# Mutating a minibinder against a bacterial DUF1367 family protein

The surface that the binder covers on this bacterial DUF1367 family protein consists of two helical stretches and their adjoining loops, mixing hydrophobic side chains with amides and acids.

Target sequence: MRFIAQKHLGTLRPTDEAGQEALRKLGNGELVTVELRKSRNIKHHRLFWALMTIVHQNLDHERYPTVEELTAAIKIAAGLRTRIELPNGEVGFIPGSIAFHKMDQTAFSEFYDRVCDLIAKHFLPGVESEALKDEVEIMCGMKVI

Starting binder: MTKTERLEQGVKEGLEKVRDKAKIKDLSKSSSRNQLHFLNILRKDVKKYDFLDAEELMRQIDEYESILKKKVQ

Predicted starting complex, target first:
Amino acid sequence: MRFIAQKHLGTLRPTDEAGQEALRKLGNGELVTVELRKSRNIKHHRLFWALMTIVHQNLDHERYPTVEELTAAIKIAAGLRTRIELPNGEVGFIPGSIAFHKMDQTAFSEFYDRVCDLIAKHFLPGVESEALKDEVEIMCGMKVI
Amino acid sequence: MTKTERLEQGVKEGLEKVRDKAKIKDLSKSSSRNQLHFLNILRKDVKKYDFLDAEELMRQIDEYESILKKKVQ
């Protein structure tokens, strides 16, 4: 059984009714095996959008007027895209959806590394991918491992 | 052009953009904080690589940091 819990005073507390019901089914003193996974949905989402925001504000060109336009371009460049045929027969692309809630830590790290490499190579000259990643973690108060 | 020379030129171009934003009288606190984070990124590259103009680039980074910190207060 799975539920979301929050660390509080050195313990884990359920954050919803499903978790409270799961605890009520346990006998007092009953031993359980616990597997902890950090929630990736909110933190991955915040980390990625903080990255897009700092990049958007510091581009040499105003080619991408909004953060959403920049994000679409980066998704397509990183290979998160669907190929489509345009009315004139040429190839177009639609940016894919980022399913942060379905990415485990490894999948997110690989995607995030590709995005940071693209930024360093094509969007922000003078920025190394590792320095960019470190600072975005500081912006969010997070670690990416 | 070497990798170090390309990175140094990129830092110079990035700092010109930061300079222009630091001159904006009413730059928002949010934008000012984002520029401070960008300066931290550039500072790491200046410290990591053997840039020809490293001392001048660090001086500019420190100057713009001082200006931007006042905007976030």

The binder's first helix runs past the target's Pro125–Gly126 loop, while its second lies against target Gln57, Asn58 and the stretch from Val127 to Met139. All structures and outcomes here are computed, and none comes from an experiment. Each mutant is made from the best design so far and compared with it.

## p.Lys17Tyr and p.Ile41Arg

Together, p.Lys17Tyr and p.Ile41Arg are predicted to diminish binding sharply. Binder Lys17 only grazes target Asp60, but Ile41, in the second helix, nestles among target Val127, Ala131, Leu132 and Glu135. The mutant has no reliable modelled pose. Burying a charge in that largely hydrophobic site is a plausible cause, and the starting design stays.

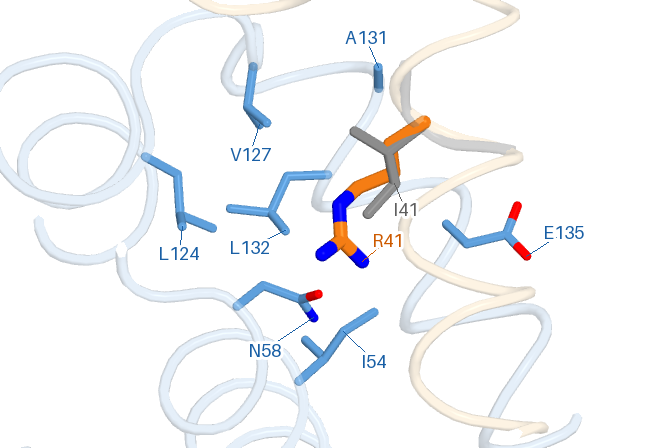
The p.Ile41Arg mutation overlaid on the earlier pose near target Val127, Ala131, Leu132 and Glu135, with the old side chain gray, the new one orange and target residues blue. Dashes in these pictures mark polar contacts in a single prediction; the text counts only contacts that most of the models share.

## p.Val11Thr and p.His37Phe

The pair p.Val11Thr and p.His37Phe is predicted to be deleterious. In the first helix, threonine loosens valine's contact with target Gly126. In the second, phenylalanine reaches target Ile54 and Val136 but cannot make histidine's hydrogen bond to Glu135, and binder Asn40 loses its bond to that glutamate too. Extra hydrophobic contact apparently fails to compensate.

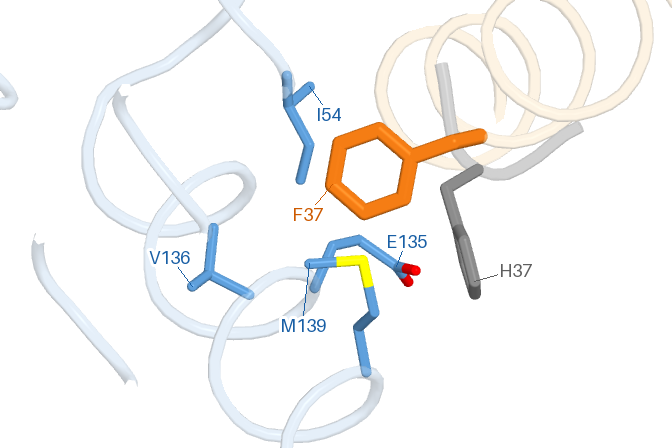
The p.His37Phe mutation with target Ile54, Glu135, Val136 and Met139.

## p.Asp45Val and p.Tyr49Asn

Combining p.Asp45Val and p.Tyr49Asn is predicted to boost binding. Valine gives up aspartate's hydrogen bond to the backbone of target Glu128 and adds contact with Val127. Asparagine, in the loop after the second helix, keeps tyrosine's hydrogen bond to Glu128, although binder Lys3 loses its salt bridge there. Removing an acid beside a glutamate may help, but neither mutation is tested alone. Both are carried forward.

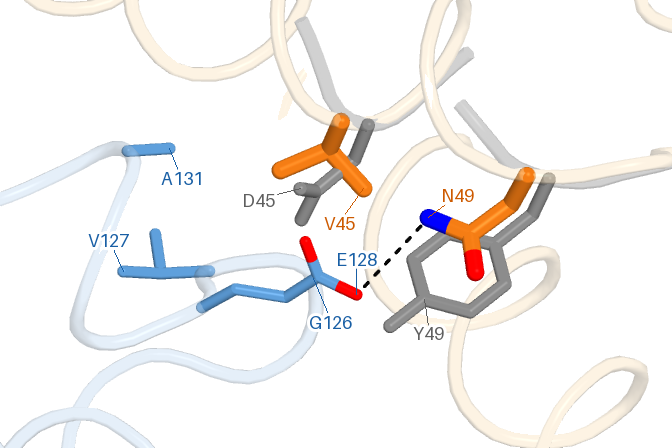
The p.Asp45Val and p.Tyr49Asn mutations beside target Val127 and Glu128.

## p.Leu42Val

On its own, p.Leu42Val is predicted to be damaging. Either side chain at this second-helix position merely brushes target Gly126, so the contacts offer no explanation. Valine's weaker preference for helices may matter, and leucine stays.

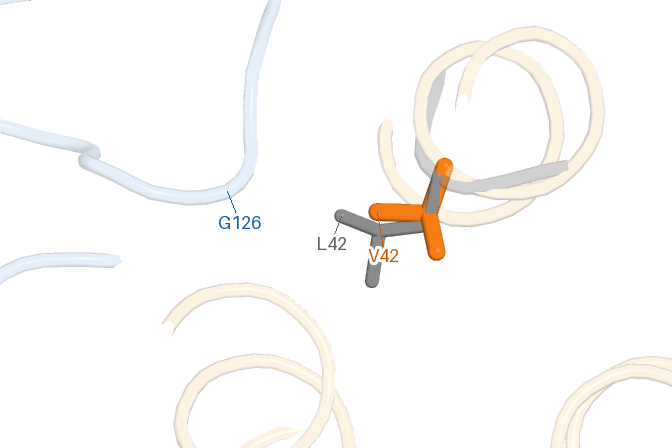
The p.Leu42Val mutation near target Gly126, with the old binder overlaid on the new pose.

## p.Lys44Phe

The p.Lys44Phe mutant is predicted to diminish binding. From the second helix, lysine lies against target Ala131 and Asp134 and forms a salt bridge with Glu135. Phenylalanine keeps only the alanine contact, suggesting that this acidic patch prefers a positive charge.

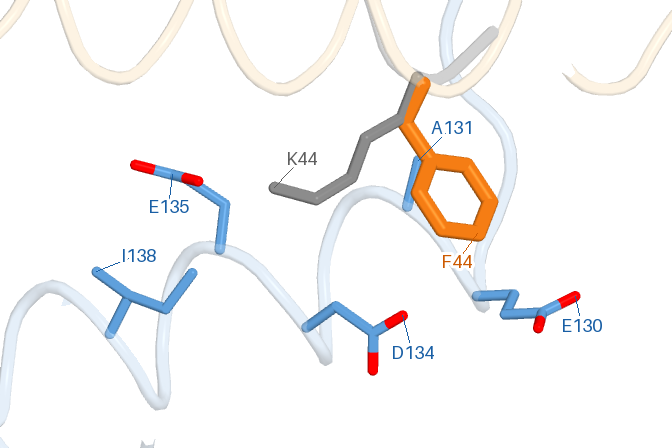
The p.Lys44Phe mutation facing target Ala131, Asp134 and Glu135.

## p.Gly10Ala

Adding a methyl group through p.Gly10Ala is predicted to be strongly deleterious. The first-helix glycine skims target Pro125 and Gly126, whereas alanine presses against Pro125. The helix probably passes too close to this loop to accommodate a side chain.

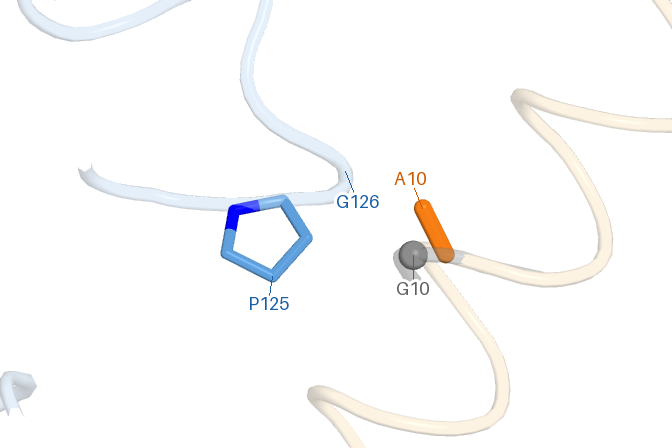
The p.Gly10Ala mutation beside target Pro125 and Gly126.

## p.Leu7Ile and p.Asn34Lys

With p.Leu7Ile and p.Asn34Lys, binding is predicted to diminish greatly. First-helix residue 7 trades target Glu128 for Pro125, while second-helix residue 34 leaves Gln57 for Thr53 and Met139. Binder Val11 also loses target Gly126, and binder Ile41 loses Ala131 and Leu132. The binder seems to sit less snugly, though either mutation could be responsible.

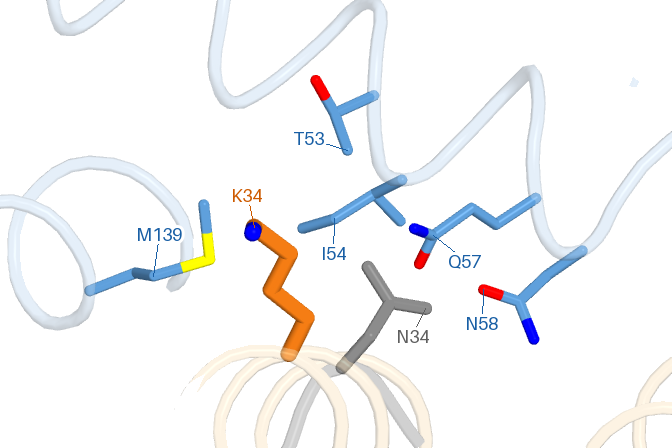
The p.Asn34Lys mutation with target Thr53, Gln57 and Met139.

## p.Glu13Leu and p.Asn34Arg

The combination of p.Glu13Leu and p.Asn34Arg is predicted to be severely damaging. Binder Glu13, in the first helix, hardly reaches target Pro125, while Asn34 rests on Gln57. No dependable pose emerges for the mutant. As with lysine, a long, charged residue may fit poorly at position 34.

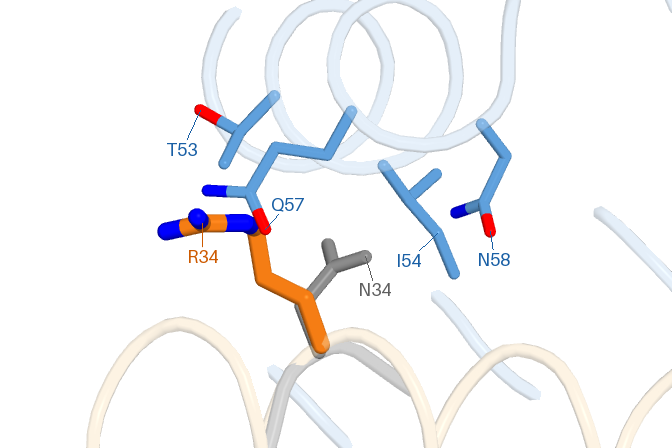
The p.Asn34Arg mutation overlaid on the earlier pose near target Thr53, Gln57 and Asn58.

## p.Asp20Ser

The single mutation p.Asp20Ser is predicted to be beneficial. Neither residue at this first-helix position makes lasting contact with the target, so the interface does not explain the gain. Shedding a negative charge might suit an acidic partner. The serine is kept.

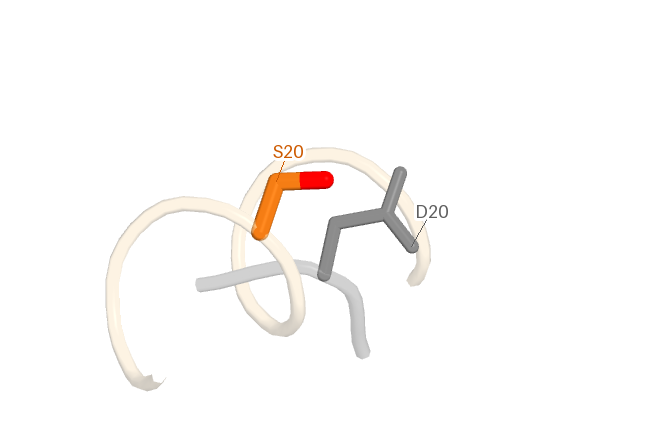
The p.Asp20Ser mutation, with no target residue close enough to be drawn.

## p.Lys21Ser and p.Lys44Met

Introducing p.Lys21Ser and p.Lys44Met is predicted to diminish binding substantially. Serine loses the hydrogen bond from first-helix Lys21 to the backbone of target Gln57. Methionine, like phenylalanine earlier, retains target Ala131 but gives up Asp134 and the Glu135 salt bridge. Both losses may contribute.

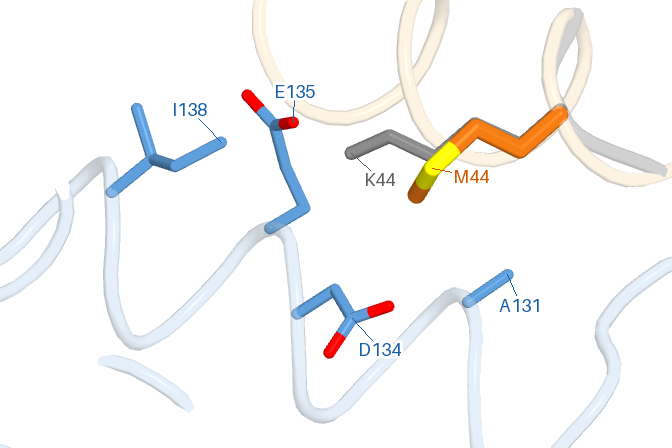
The p.Lys44Met mutation facing target Ala131, Asp134 and Glu135.

## p.Gly10Ser and p.Ile41Leu

A mutant bearing p.Gly10Ser and p.Ile41Leu is predicted to be highly deleterious. Leucine keeps all of isoleucine's partners, and serine only grazes target Pro125. Nearby, however, binder Leu7 shifts from target Glu128 to Pro125, and binder Val11 leaves Gly126. Given the alanine result, crowding at position 10 could be enough to account for this.

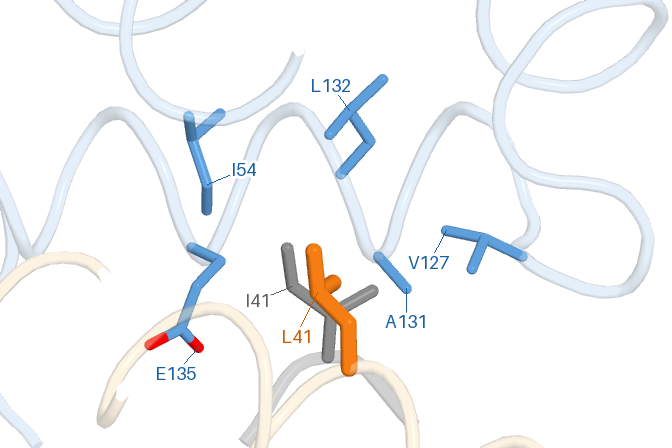
The p.Ile41Leu mutation among target Val127, Ala131, Leu132 and Glu135.

## p.Ser30Val and p.Asn40Asp

Jointly, p.Ser30Val and p.Asn40Asp are predicted to be very damaging. In the binder's second helix, Ser30 lightly touches target Glu21 and Gln57, and Asn40 hydrogen-bonds to Glu135. The mutant cannot be placed with confidence. Aspartate would replace a hydrogen-bond donor with a charge that repels the glutamate, although valine may contribute too.

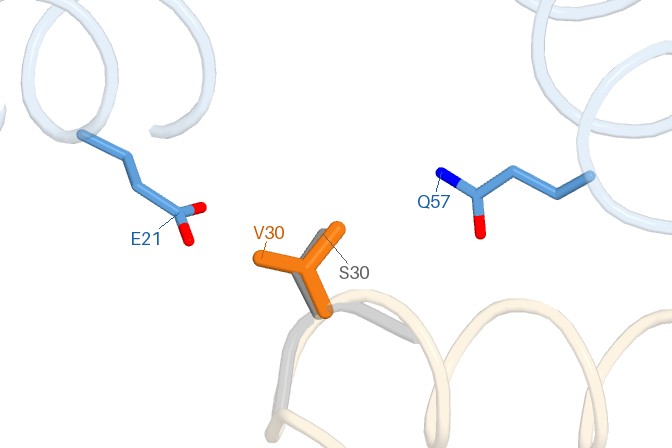
The p.Ser30Val mutation overlaid on the earlier pose near target Glu21 and Gln57.

## p.His37Asn and p.Ile41Met

Pairing p.His37Asn with p.Ile41Met is predicted to diminish binding steeply, and the mutant's pose is uncertain. Shorter asparagine may not span target Glu135 and Met139 as histidine does, and flexible methionine may fill the site beside target Val127 and Leu132 less well than isoleucine.

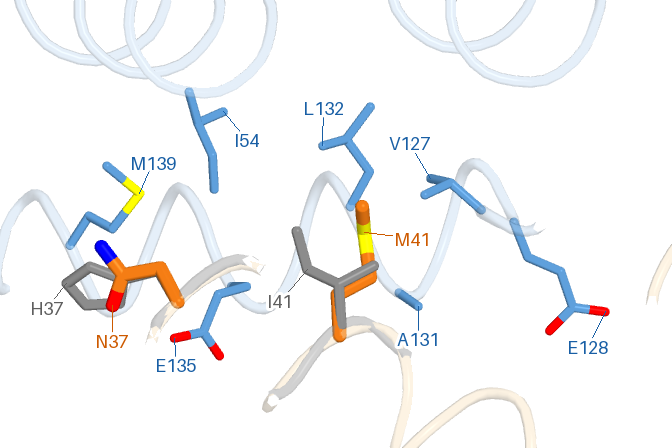
The p.His37Asn and p.Ile41Met mutations overlaid on the earlier pose near target Val127, Leu132, Glu135 and Met139.

## p.Gly14Gln and p.Leu36Ile

Together, p.Gly14Gln and p.Leu36Ile are predicted to be advantageous. Where glycine made no lasting contact, glutamine reaches from the first helix to hydrogen-bond with the backbone of target Pro125. Second-helix residue 36 has no stable target partner before or after. The new bond is the likelier cause, though it is not tested alone, and both mutations join the best design so far.

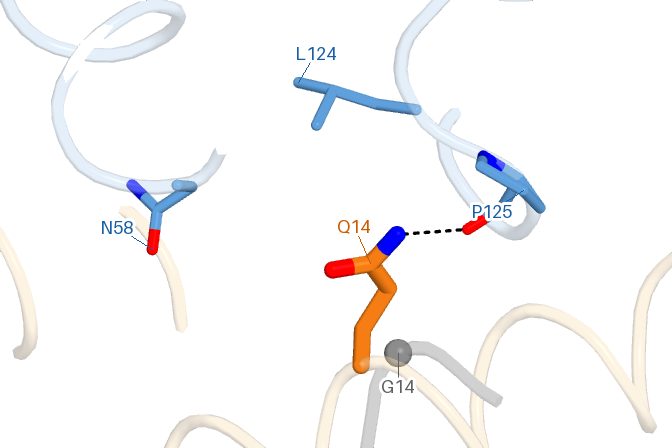
The p.Gly14Gln mutation with target Asn58, Leu124 and Pro125.

## p.Val11Leu and p.Phe38Ile

The p.Val11Leu and p.Phe38Ile mutant is predicted to be deleterious. Leucine, like threonine before it, makes only faint contact with target Gly126. In the second helix, isoleucine keeps phenylalanine's contact with target Asn58 but exchanges Val127 for Ile54, and binder Val45 also loses Val127. Looser packing along this loop may be the cost.

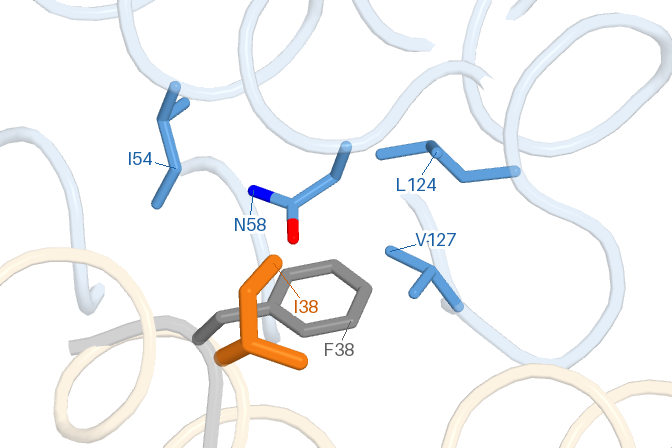
The p.Phe38Ile mutation among target Ile54, Asn58, Leu124 and Val127.

## p.Glu13Gln

By itself, p.Glu13Gln is predicted to be neutral. Both side chains just skim target Pro125, and an added contact between binder Phe38 and target Ile54 brings no clear gain. Charge seems unimportant here, which points toward arginine as the problem in the earlier p.Glu13Leu pair. Glutamate stays.

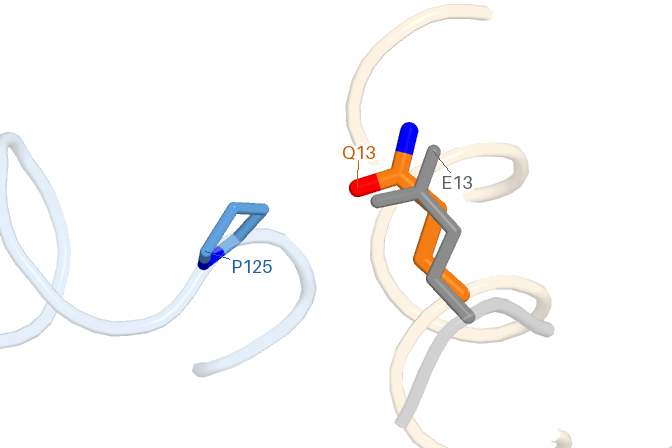
The p.Glu13Gln mutation near target Pro125.

## p.His37Lys and p.Ile41Val

Making both p.His37Lys and p.Ile41Val is predicted to be strongly damaging. Lysine still lies against target Glu135 and Met139 but lacks histidine's hydrogen bond, so positive charge alone may not suffice. Valine keeps isoleucine's partners with less bulk, perhaps leaving the site underfilled.

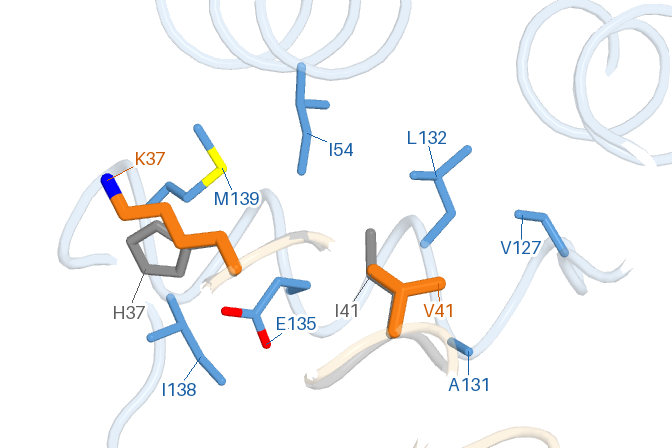
The p.His37Lys and p.Ile41Val mutations with target Val127, Leu132, Glu135 and Met139.

## p.Asn34Gln and p.Gln35Glu

The pair p.Asn34Gln and p.Gln35Glu is predicted to diminish binding drastically. In the best design so far, these second-helix amides hydrogen-bond to target Gln57 and Asn58, respectively. The mutant yields no trustworthy pose, possibly because lengthening one and charging the other upsets a close polar fit.

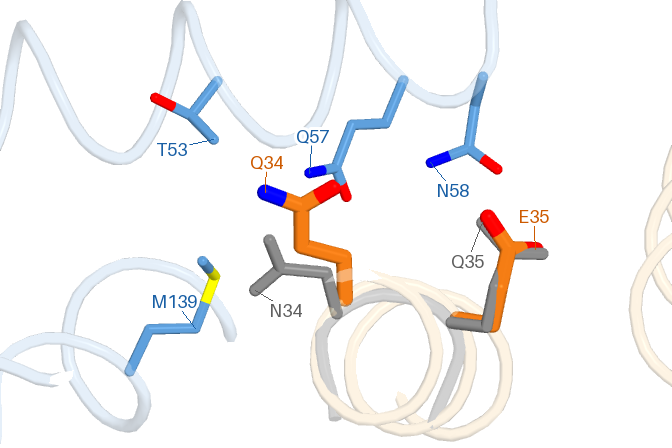
The p.Asn34Gln and p.Gln35Glu mutations overlaid on the earlier pose near target Gln57 and Asn58.

## The final design

The best design overall carries p.Gly14Gln, p.Asp20Ser, p.Leu36Ile, p.Asp45Val and p.Tyr49Asn. It is predicted to bind far better than the starting binder, with a confidently modelled interface.

Final sequence: MTKTERLEQGVKEQLEKVRSKAKIKDLSKSSSRNQIHFLNILRKVVKKNDFLDAEELMRQIDEYESILKKKVQ

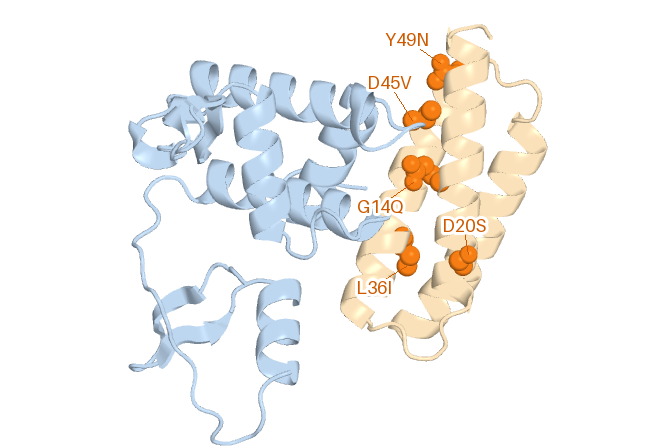
The final complex, with the target pale blue, the binder pale orange and side chains that differ from the start as orange spheres.

## What this target wants from a binder

The predictions favor a hydrophobic center, with binder Phe38, Ile41 and Val45 meeting target Val127, and Ile41 also reaching Ala131 and Leu132. Around it they favor polar partners: binder His37, Asn40 and positively charged Lys44 for target Glu135; Asn49 for Glu128; and Lys21, Asn34 and Gln35 for Gln57 and Asn58. Along the target's Pro125–Gly126 loop, they favor compact packing by binder Leu7 and Val11, glycine at position 10, and Gln14 reaching the backbone. Leucine at 42 and serine at 20 are also preferred, for less evident reasons.

The clearest changes to avoid are adding a side chain at binder position 10 and losing the charge at 44. Longer residues at 34, an acid at 40, and replacements for His37 or Ile41 also look unfavorable, although those predictions all rest on paired mutations.